Q: An arginine in a loop of the target, the acyl-coenzyme A thioesterase THEM4 from Nocardia, meets aromatic, aliphatic and charged side chains of an 81-residue helical minibinder.

The target sequence is: MERDRDAAPLPLGDLLAEGPFPPHHPGCFGCGPANPASPRIAFERRGDTVVGTFTMDERHQGAPGVAHGGIVAAALDEASGAILMPLRTSAVTVKLDVTFSAPARLNRELAVTSVLRAREGRKYFIDTTLTDGDTVIATGRAIFVEVPPEHFHRLGATPGELSSIGI

The starting binder is: MSLREAVRAELQKNAFSIYDLEQGARLIREGRSDLARELARKVARVYYWALNVDDEELDEELFQEHVAHVLEAFEEAARAQ

Predicted structure:
């Protein structure tokens, strides 16, 4: 049965405080300050939600003046993962379902909000909404699966890659 | 370098590791010792592999030493305000 998008979000607990938190990895495509392709989404915790703000530019263009649908999907994926930072949980995307409703215009401040809808064992069910002011640009429904940090060690991550924040 | 020193270096290595240390110290100052231990365990799980890259499996006794050092760092940071 499909989860109710209007249901109240699950609580995010008290491990992390209200307000801004740093990028989860400097090289991240979505939030990383060291990745030249990144829109550098800046996230903050607001109660049981996470809000990201960012502006896309010509590096992210699809059609003239509009962001590529792939970078819109990447923003929704990044915001989906960001809800897990207050839980301090390492997880990977296993499903992302995106609905595009309006063009994401370049050079405008956009906002993405994420909420945790449900948890089933190691699965996290996350809803996201991307907006330009009052206009809904896109929505996401994601499933993330918790993985232990050993997962990335076994994939051959170097010490430098492992010394970053937990994935 | 001692394990104690290595763990403290990891907690100051980048923006989010510094953030982890600050959150751990906050939890200690707020009297939330159960949450501080939970955060210390989660953080130590990551730093274990940064410091033991040649291991094939997590050594539980060594891991608990990592946890203890992270928690000690939280407590020290809490006292420094």

How do they fit together?

A: That arginine is target R88, which forms a salt bridge with binder D20. The binder's second helix lies along the target loop around L15 and P22, while its third runs from L15 past R88 to P149 and S163. Every structure and binding effect here is inferred by computation, not observed.

Q: One mutant combines L35F, E38D and L58V. Binder L35 rests on target D14 and L15, E38 on L15, and loop residue L58 has no steady contact. Is my colleague right to expect poorer binding?

A: Yes, much poorer is the prediction, so the starting design stays. F35 and D38 keep the same partners, but binder R26 loses its hydrogen bond to target D14, and binder L27 leaves target L15. The reshaped side chains may unsettle their neighbors, though none is tested alone.

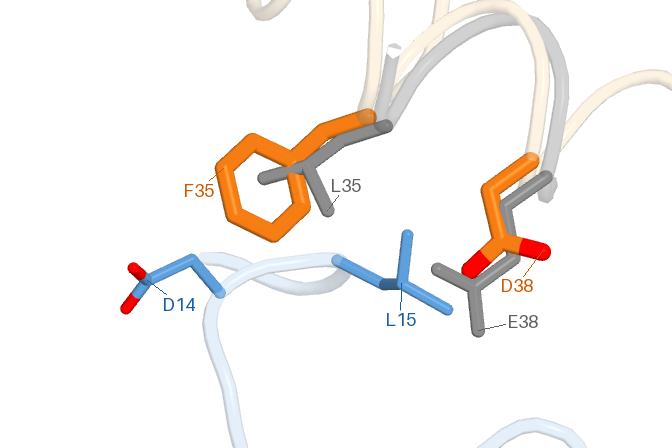
L35F and E38D beside D14 and L15, with old side chains gray, new ones orange and target residues blue. In every panel, a dashed line is a polar contact in that particular model; the discussion ignores those that don't recur across predictions.

Q: Binder K13, in the first helix, hydrogen-bonds to target S163. Is K13S expected to enhance or reduce affinity?

A: Neither is expected, and it is not adopted. Serine only grazes S163, which suggests the lysine's bond is dispensable.

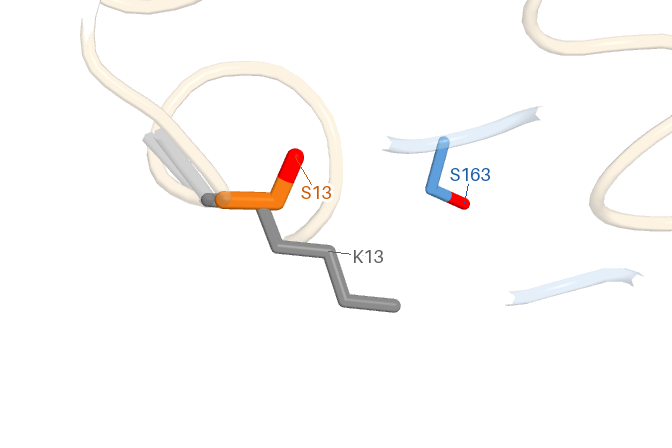
K13S beside target S163.

Q: Binder R26 hydrogen-bonds to the backbone of target D14 and L15, K42 lies against target L15 and R88, and W49 covers target P149, E150 and H153. Do R26Q, K42R and W49F together improve binding?

A: No, predicted binding is far worse, and the mutant is dropped. R42 bonds to the backbone of target L87 and R88, but Q26 has no steady partner and F49 keeps only E150. Glutamine may be too short to replace arginine's backbone bonds, although the blame could be shared.

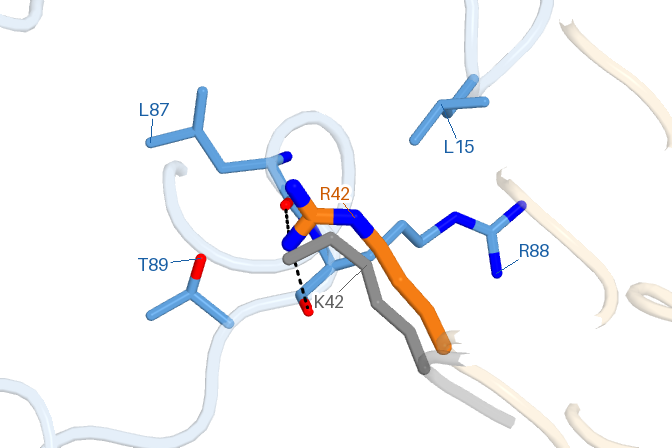
K42R among target L15, L87, R88 and T89.

Q: Binder A15, at the start of the second helix, just brushes target P22. How does binding shift, if at all, with A15P?

A: It shifts upward in the prediction, making this the best design so far. Proline is no more engaged with P22, but neighboring binder F16 now reaches target F21. Proline suits a helix's first turn, so it may steady the backbone that presents F16.

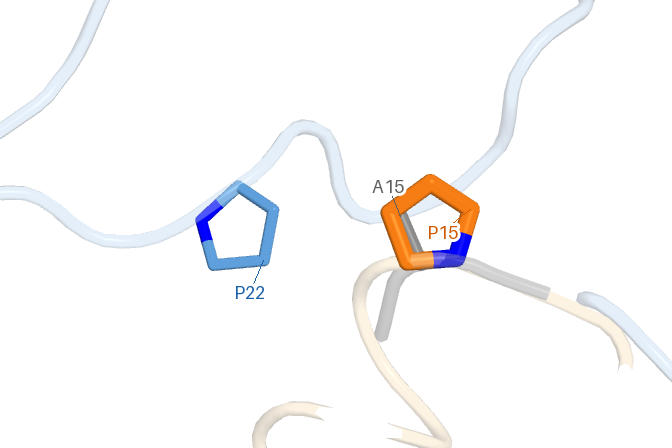
A15P beside target P22.

Q: Binder N14 skims target S163 and S164, R32 forms a salt bridge with target D14, and K42 touches target L15, R88 and I167. How would you categorize N14H with R32Y and K42W?

A: Strongly affinity-reducing by prediction, so it is set aside. No reliable pose emerges, leaving the new contacts unknown. Losing the salt bridge and crowding R88 with tryptophan are possible causes.

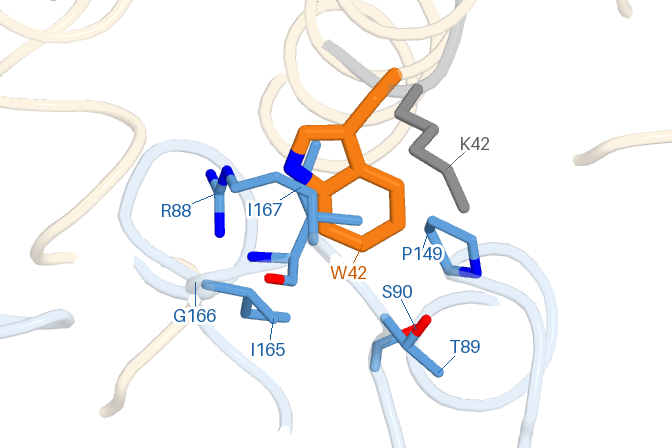
K42W, laid onto the earlier pose, near target R88, T89 and I167.

Q: Binder R26 bonds to the target backbone at D14 and L15, L27 touches target L15, and K42 contacts target R88. My colleague expects weaker binding from R26Y, L27A and K42R. Is that so?

A: Yes, the prediction is far weaker, and nothing carries forward. The pose is too uncertain to read. Tyrosine cannot mimic arginine's several hydrogen-bond donors, but that explanation is a guess.

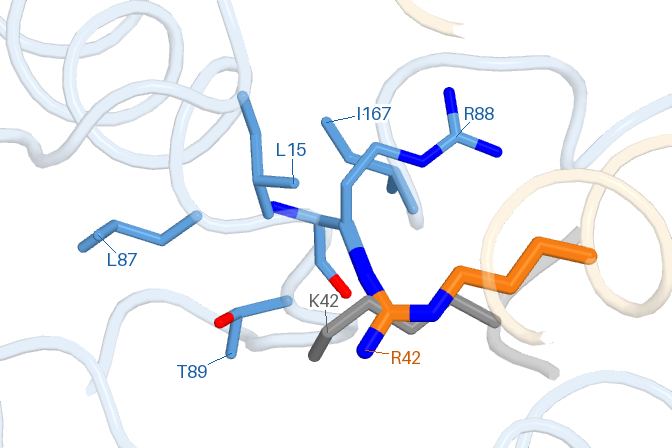
K42R near target L15, L87, R88 and I167.

Q: Binder F16 nestles among target F21, P22, H24, M85 and R88, L35 meets target D14 and L15, and K42 leans on target R88. Should F16M, L35V and K42Y enhance or reduce affinity?

A: They are expected to reduce it and are not kept. Y42 finds hydrogen bonds to target S90 and G166, but M16 retains only P22 and M85, and V35 only L15. The new bonds apparently fail to offset the thinner packing.

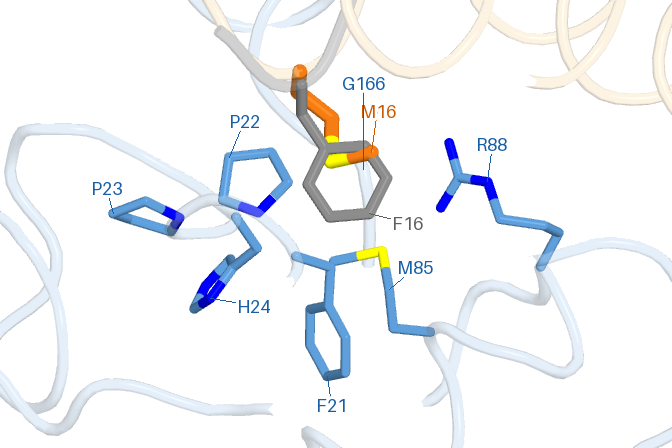
F16M among target F21, P22, H24, M85 and R88.

Q: Binder F16 occupies that pocket, L39 touches target R88, and A50 lightly meets target P159, L162 and S163. Do F16Y, L39F and A50V help binding?

A: No, modelled binding falls sharply, so they are discarded. F39 adds target L15 and L16, and V50 settles on P159 and S163. Y16 trades F21, H24 and R88 for target S164, I165 and G166. Its hydroxyl may redirect the ring, or the other enlargements may spoil the fit.

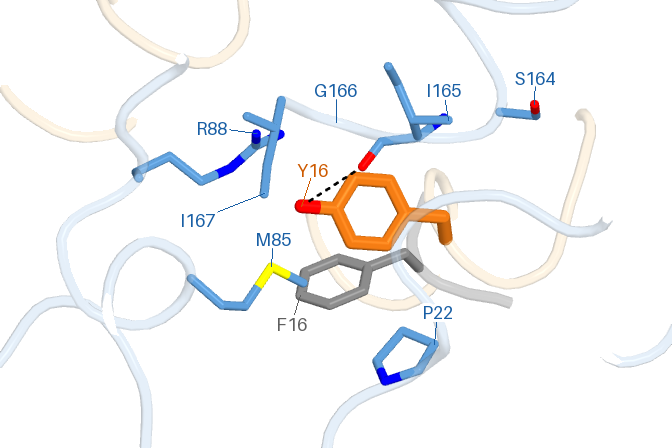
F16Y near target P22, M85 and S164 through I167.

Q: Binder P15 has only glancing contact with target P22. Which way does P15Y move binding?

A: Steeply downward, as computed, so proline stays. Tyrosine finds no steady partner, and binder F16 loses target F21, P22 and H24. Position 15 seems to matter through how it seats its neighbor.

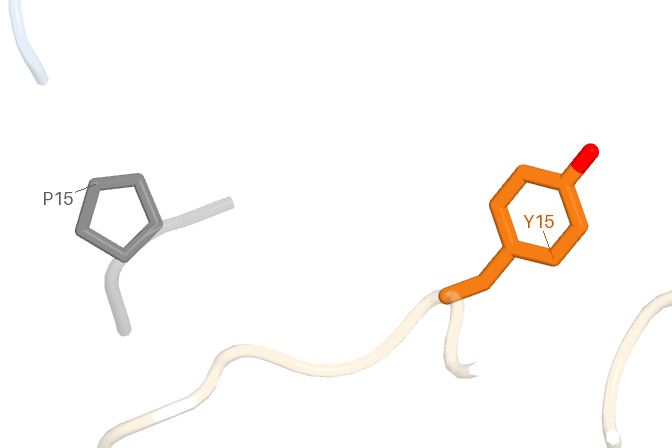
P15Y, with the old binder laid onto the new pose and no target residue close enough to draw.

Q: Binder F16 sits between target F21 and R88, S33 has no steady contact, and V46 meets target P149 and I167. What category fits F16W, S33L and V46I?

A: Affinity-enhancing, by prediction, and all three enter the best design so far. W16 keeps phenylalanine's partners, adds target L16 and G166, and hydrogen-bonds to the backbone of target P22 and P23. I46 rests on I167, while L33 stays off the target. The larger ring with its NH donor plausibly suits this pocket, though its share is not isolated.

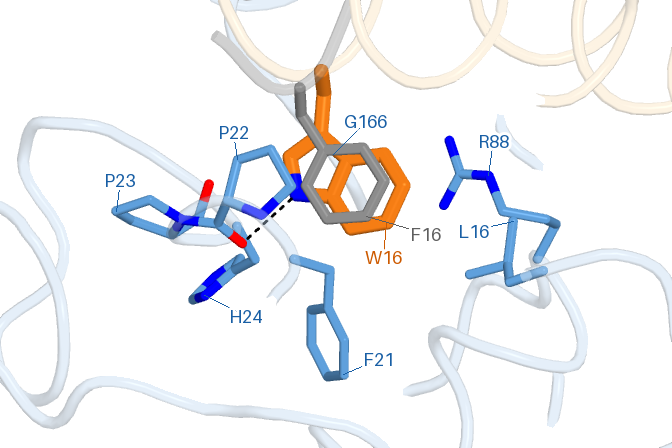
F16W among target L16, F21, P22, P23, H24, R88 and G166.

Q: Binder E10 hydrogen-bonds to target S163, W49 lies on target E150 and H153, and A73 has no steady contact. Does the E10M, W49F and A73V mutant bind more poorly, as my colleague thinks?

A: No, it is predicted to bind more strongly and becomes the best design so far. M10 and binder K13 both rest against S163, F49 keeps both partners, and V73 stays clear of the target. These contacts do not explain the gain well. W49F also appeared in a much weaker mutant, so its effect alone is unknown.

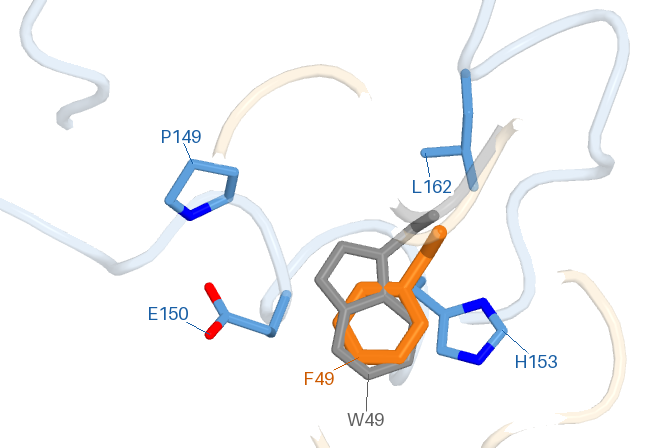
W49F near target P149, E150, H153 and L162.

Q: Binder L27 touches target L15, L39 grazes target L15 and R88, and R45 lies on target P149 while pairing with E150. Would L27F, L39E and R45V raise or lower affinity?

A: They are expected to lower it greatly and are left out. The binder cannot be placed with confidence. Valine cannot keep the salt bridge and glutamate puts charge near a leucine, either of which might contribute.

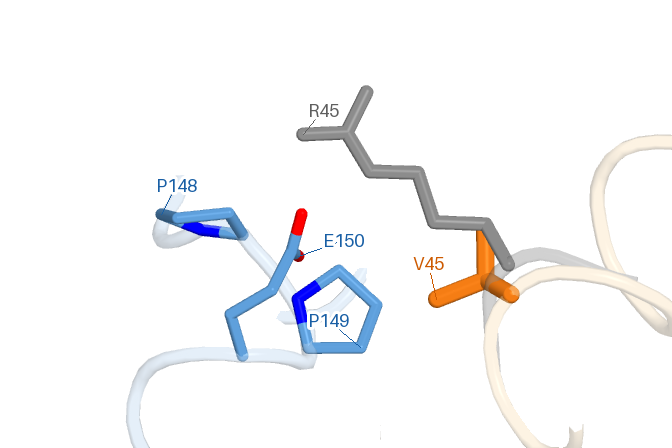
R45V, laid onto the earlier pose, near target P148, P149 and E150.

Q: Binder W16 fills its pocket, Y19 covers target L16, F21 and P22 and bonds to the backbone of target P20, and R26 bonds to that of target L15. Do W16Q, Y19M and R26L strengthen binding?

A: No, computed binding is far worse, so all three are dropped. Q16 keeps just a backbone bond to target P23, M19 loses F21 and the P20 bond, and L26 has no steady contact. Removing two rings and an arginine probably strips too much from this loop.

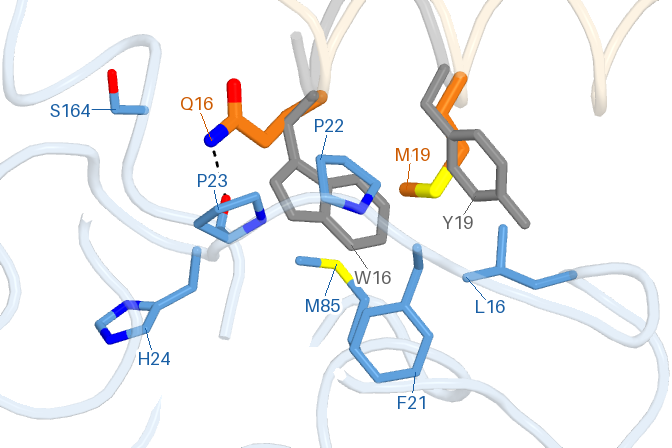
W16Q and Y19M near target L16, F21, P22, P23 and M85.

Q: Binder L27 and L35 both contact target L15, and F49 rests on target E150 and H153. How does binding respond to L27K, L35A and F49L?

A: It drops a long way in the prediction, and the mutant is not kept. K27 bonds to the backbone of target D14 and L15, but binder R26 loses its hold there and A35 hardly reaches. L49 adds target L162. Lysine may be displacing arginine while alanine leaves L15 less covered.

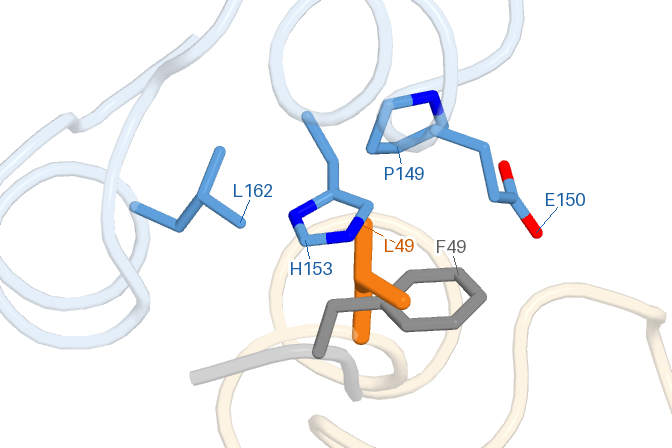
F49L near target P149, E150, H153 and L162.

Q: Binder I46, in the third helix, sits against target I167. Is I46S affinity-enhancing, reducing or neutral?

A: Affinity-reducing, as modelled, so isoleucine stays. Serine loses I167 and only skims target R88, P149 and L162. A small polar side chain probably leaves this hydrophobic spot underfilled.

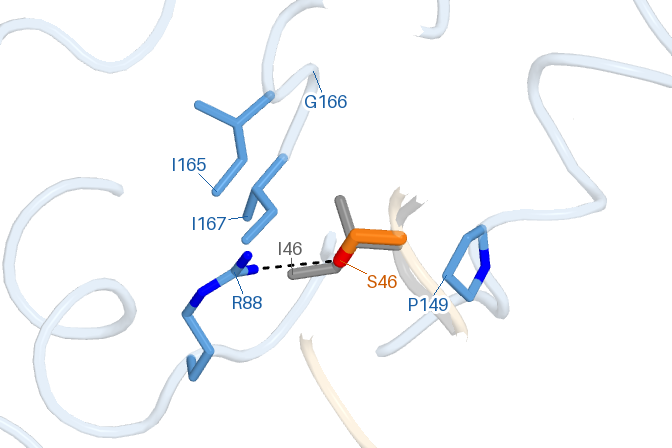
I46S near target R88, P149 and I167.

Q: Binder W16 is in the pocket at target P22, I46 meets target I167, and E57 forms a salt bridge with target R154. Is my colleague right that W16M, I46L and E57V weaken binding?

A: Yes, greatly, according to the prediction, and they are rejected. M16 holds only target P22 and M85, L46 trades I167 for target R88, and V57 loses the bridge. Being hydrophobic without the matching shape seems insufficient, though the three effects cannot be separated.

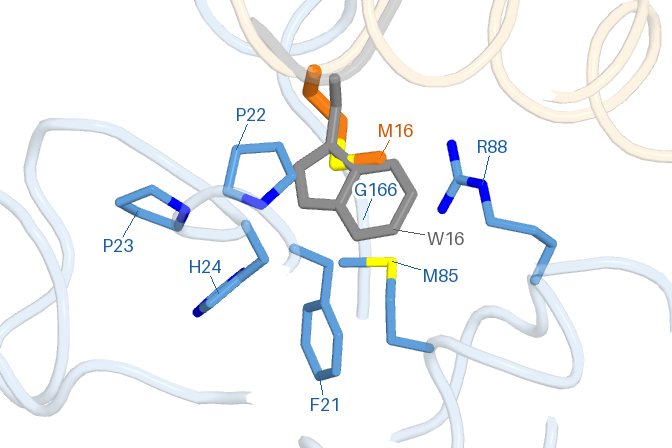
W16M among target F21, P22, H24, M85 and R88.

Q: Binder W16 both fills that pocket and bonds to the backbone of target P22 and P23. Is W16E alone expected to enhance or reduce affinity?

A: A large reduction is expected, so tryptophan stays. Glutamate only grazes the pocket and forms no salt bridge with nearby target R88. This single substitution suggests the pocket depends on a broad ring that negative charge cannot replace.

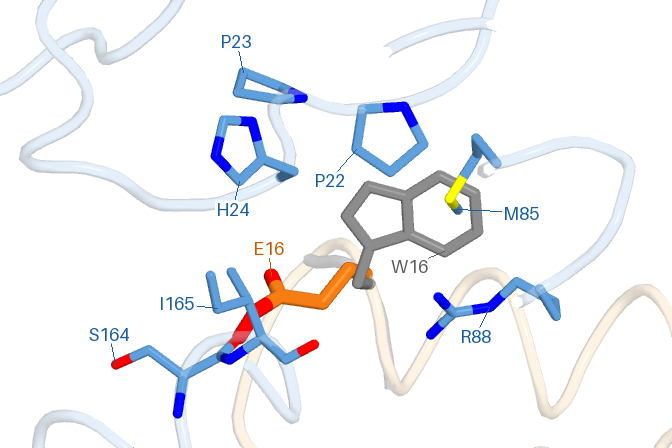
W16E near target P22, P23, H24, M85 and R88.

Q: Binder D20 pairs with target R88, R45 pairs with target E150, and A50 touches target L162 and S163. Do D20P, R45Y and A50L improve binding?

A: No, predicted binding is much worse, and they are not adopted. The pose shifts and both salt bridges vanish, although Y45 lies on target P148 and P149 and L50 reaches target P159, L162 and I167. Proline within the second helix may also distort it.

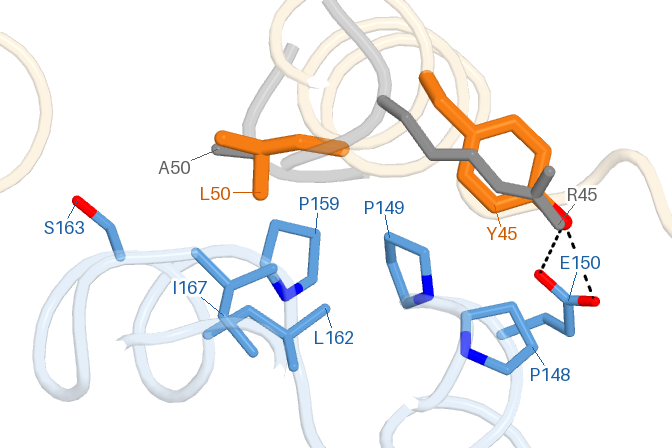
A50L and R45Y near target P148, P149, E150, P159, L162 and I167.

Q: Which design is best overall?

A: The one carrying E10M, A15P, F16W, S33L, V46I, W49F and A73V. It is predicted to bind far better than the start, with a confidently modelled interface.

Its sequence is: MSLREAVRAMLQKNPWSIYDLEQGARLIREGRLDLARELARKVARIYYFALNVDDEELDEELFQEHVAHVLEVFEEAARAQ

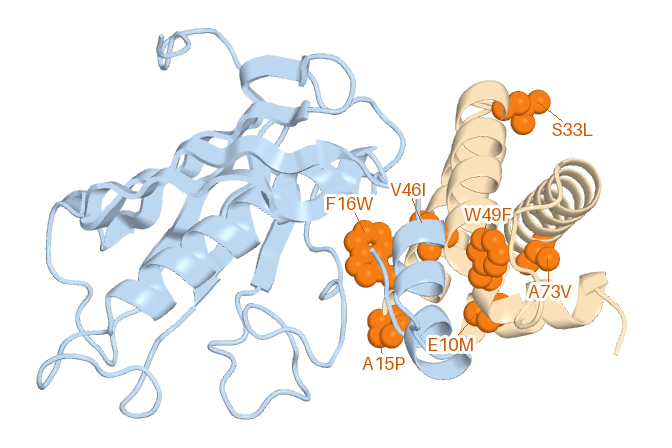
The final complex, with the target pale blue, the binder pale orange and side chains that differ from the start as orange spheres.

Q: What does this target want from a binder?

A: The predictions favor tryptophan at binder position 16, filling the pocket around target F21, P22 and R88, with proline before it and a branched hydrophobic residue at 46 against target I167. Single substitutions support these positions most directly.

With less certainty, they favor keeping binder Y19 on target F21, R26 on the backbone of target L15, leucines 27 and 35 against that same residue, and an aromatic ring at 49 on target H153. The best design also retains salt bridges from binder D20, R32, R45 and E57 to target R88, D14, E150 and R154, respectively.

They disfavor glutamate at binder position 16, tyrosine at 15 and serine at 46. Every mutant replacing binder R26 or K42 is also predicted to be weaker, though always with other substitutions present.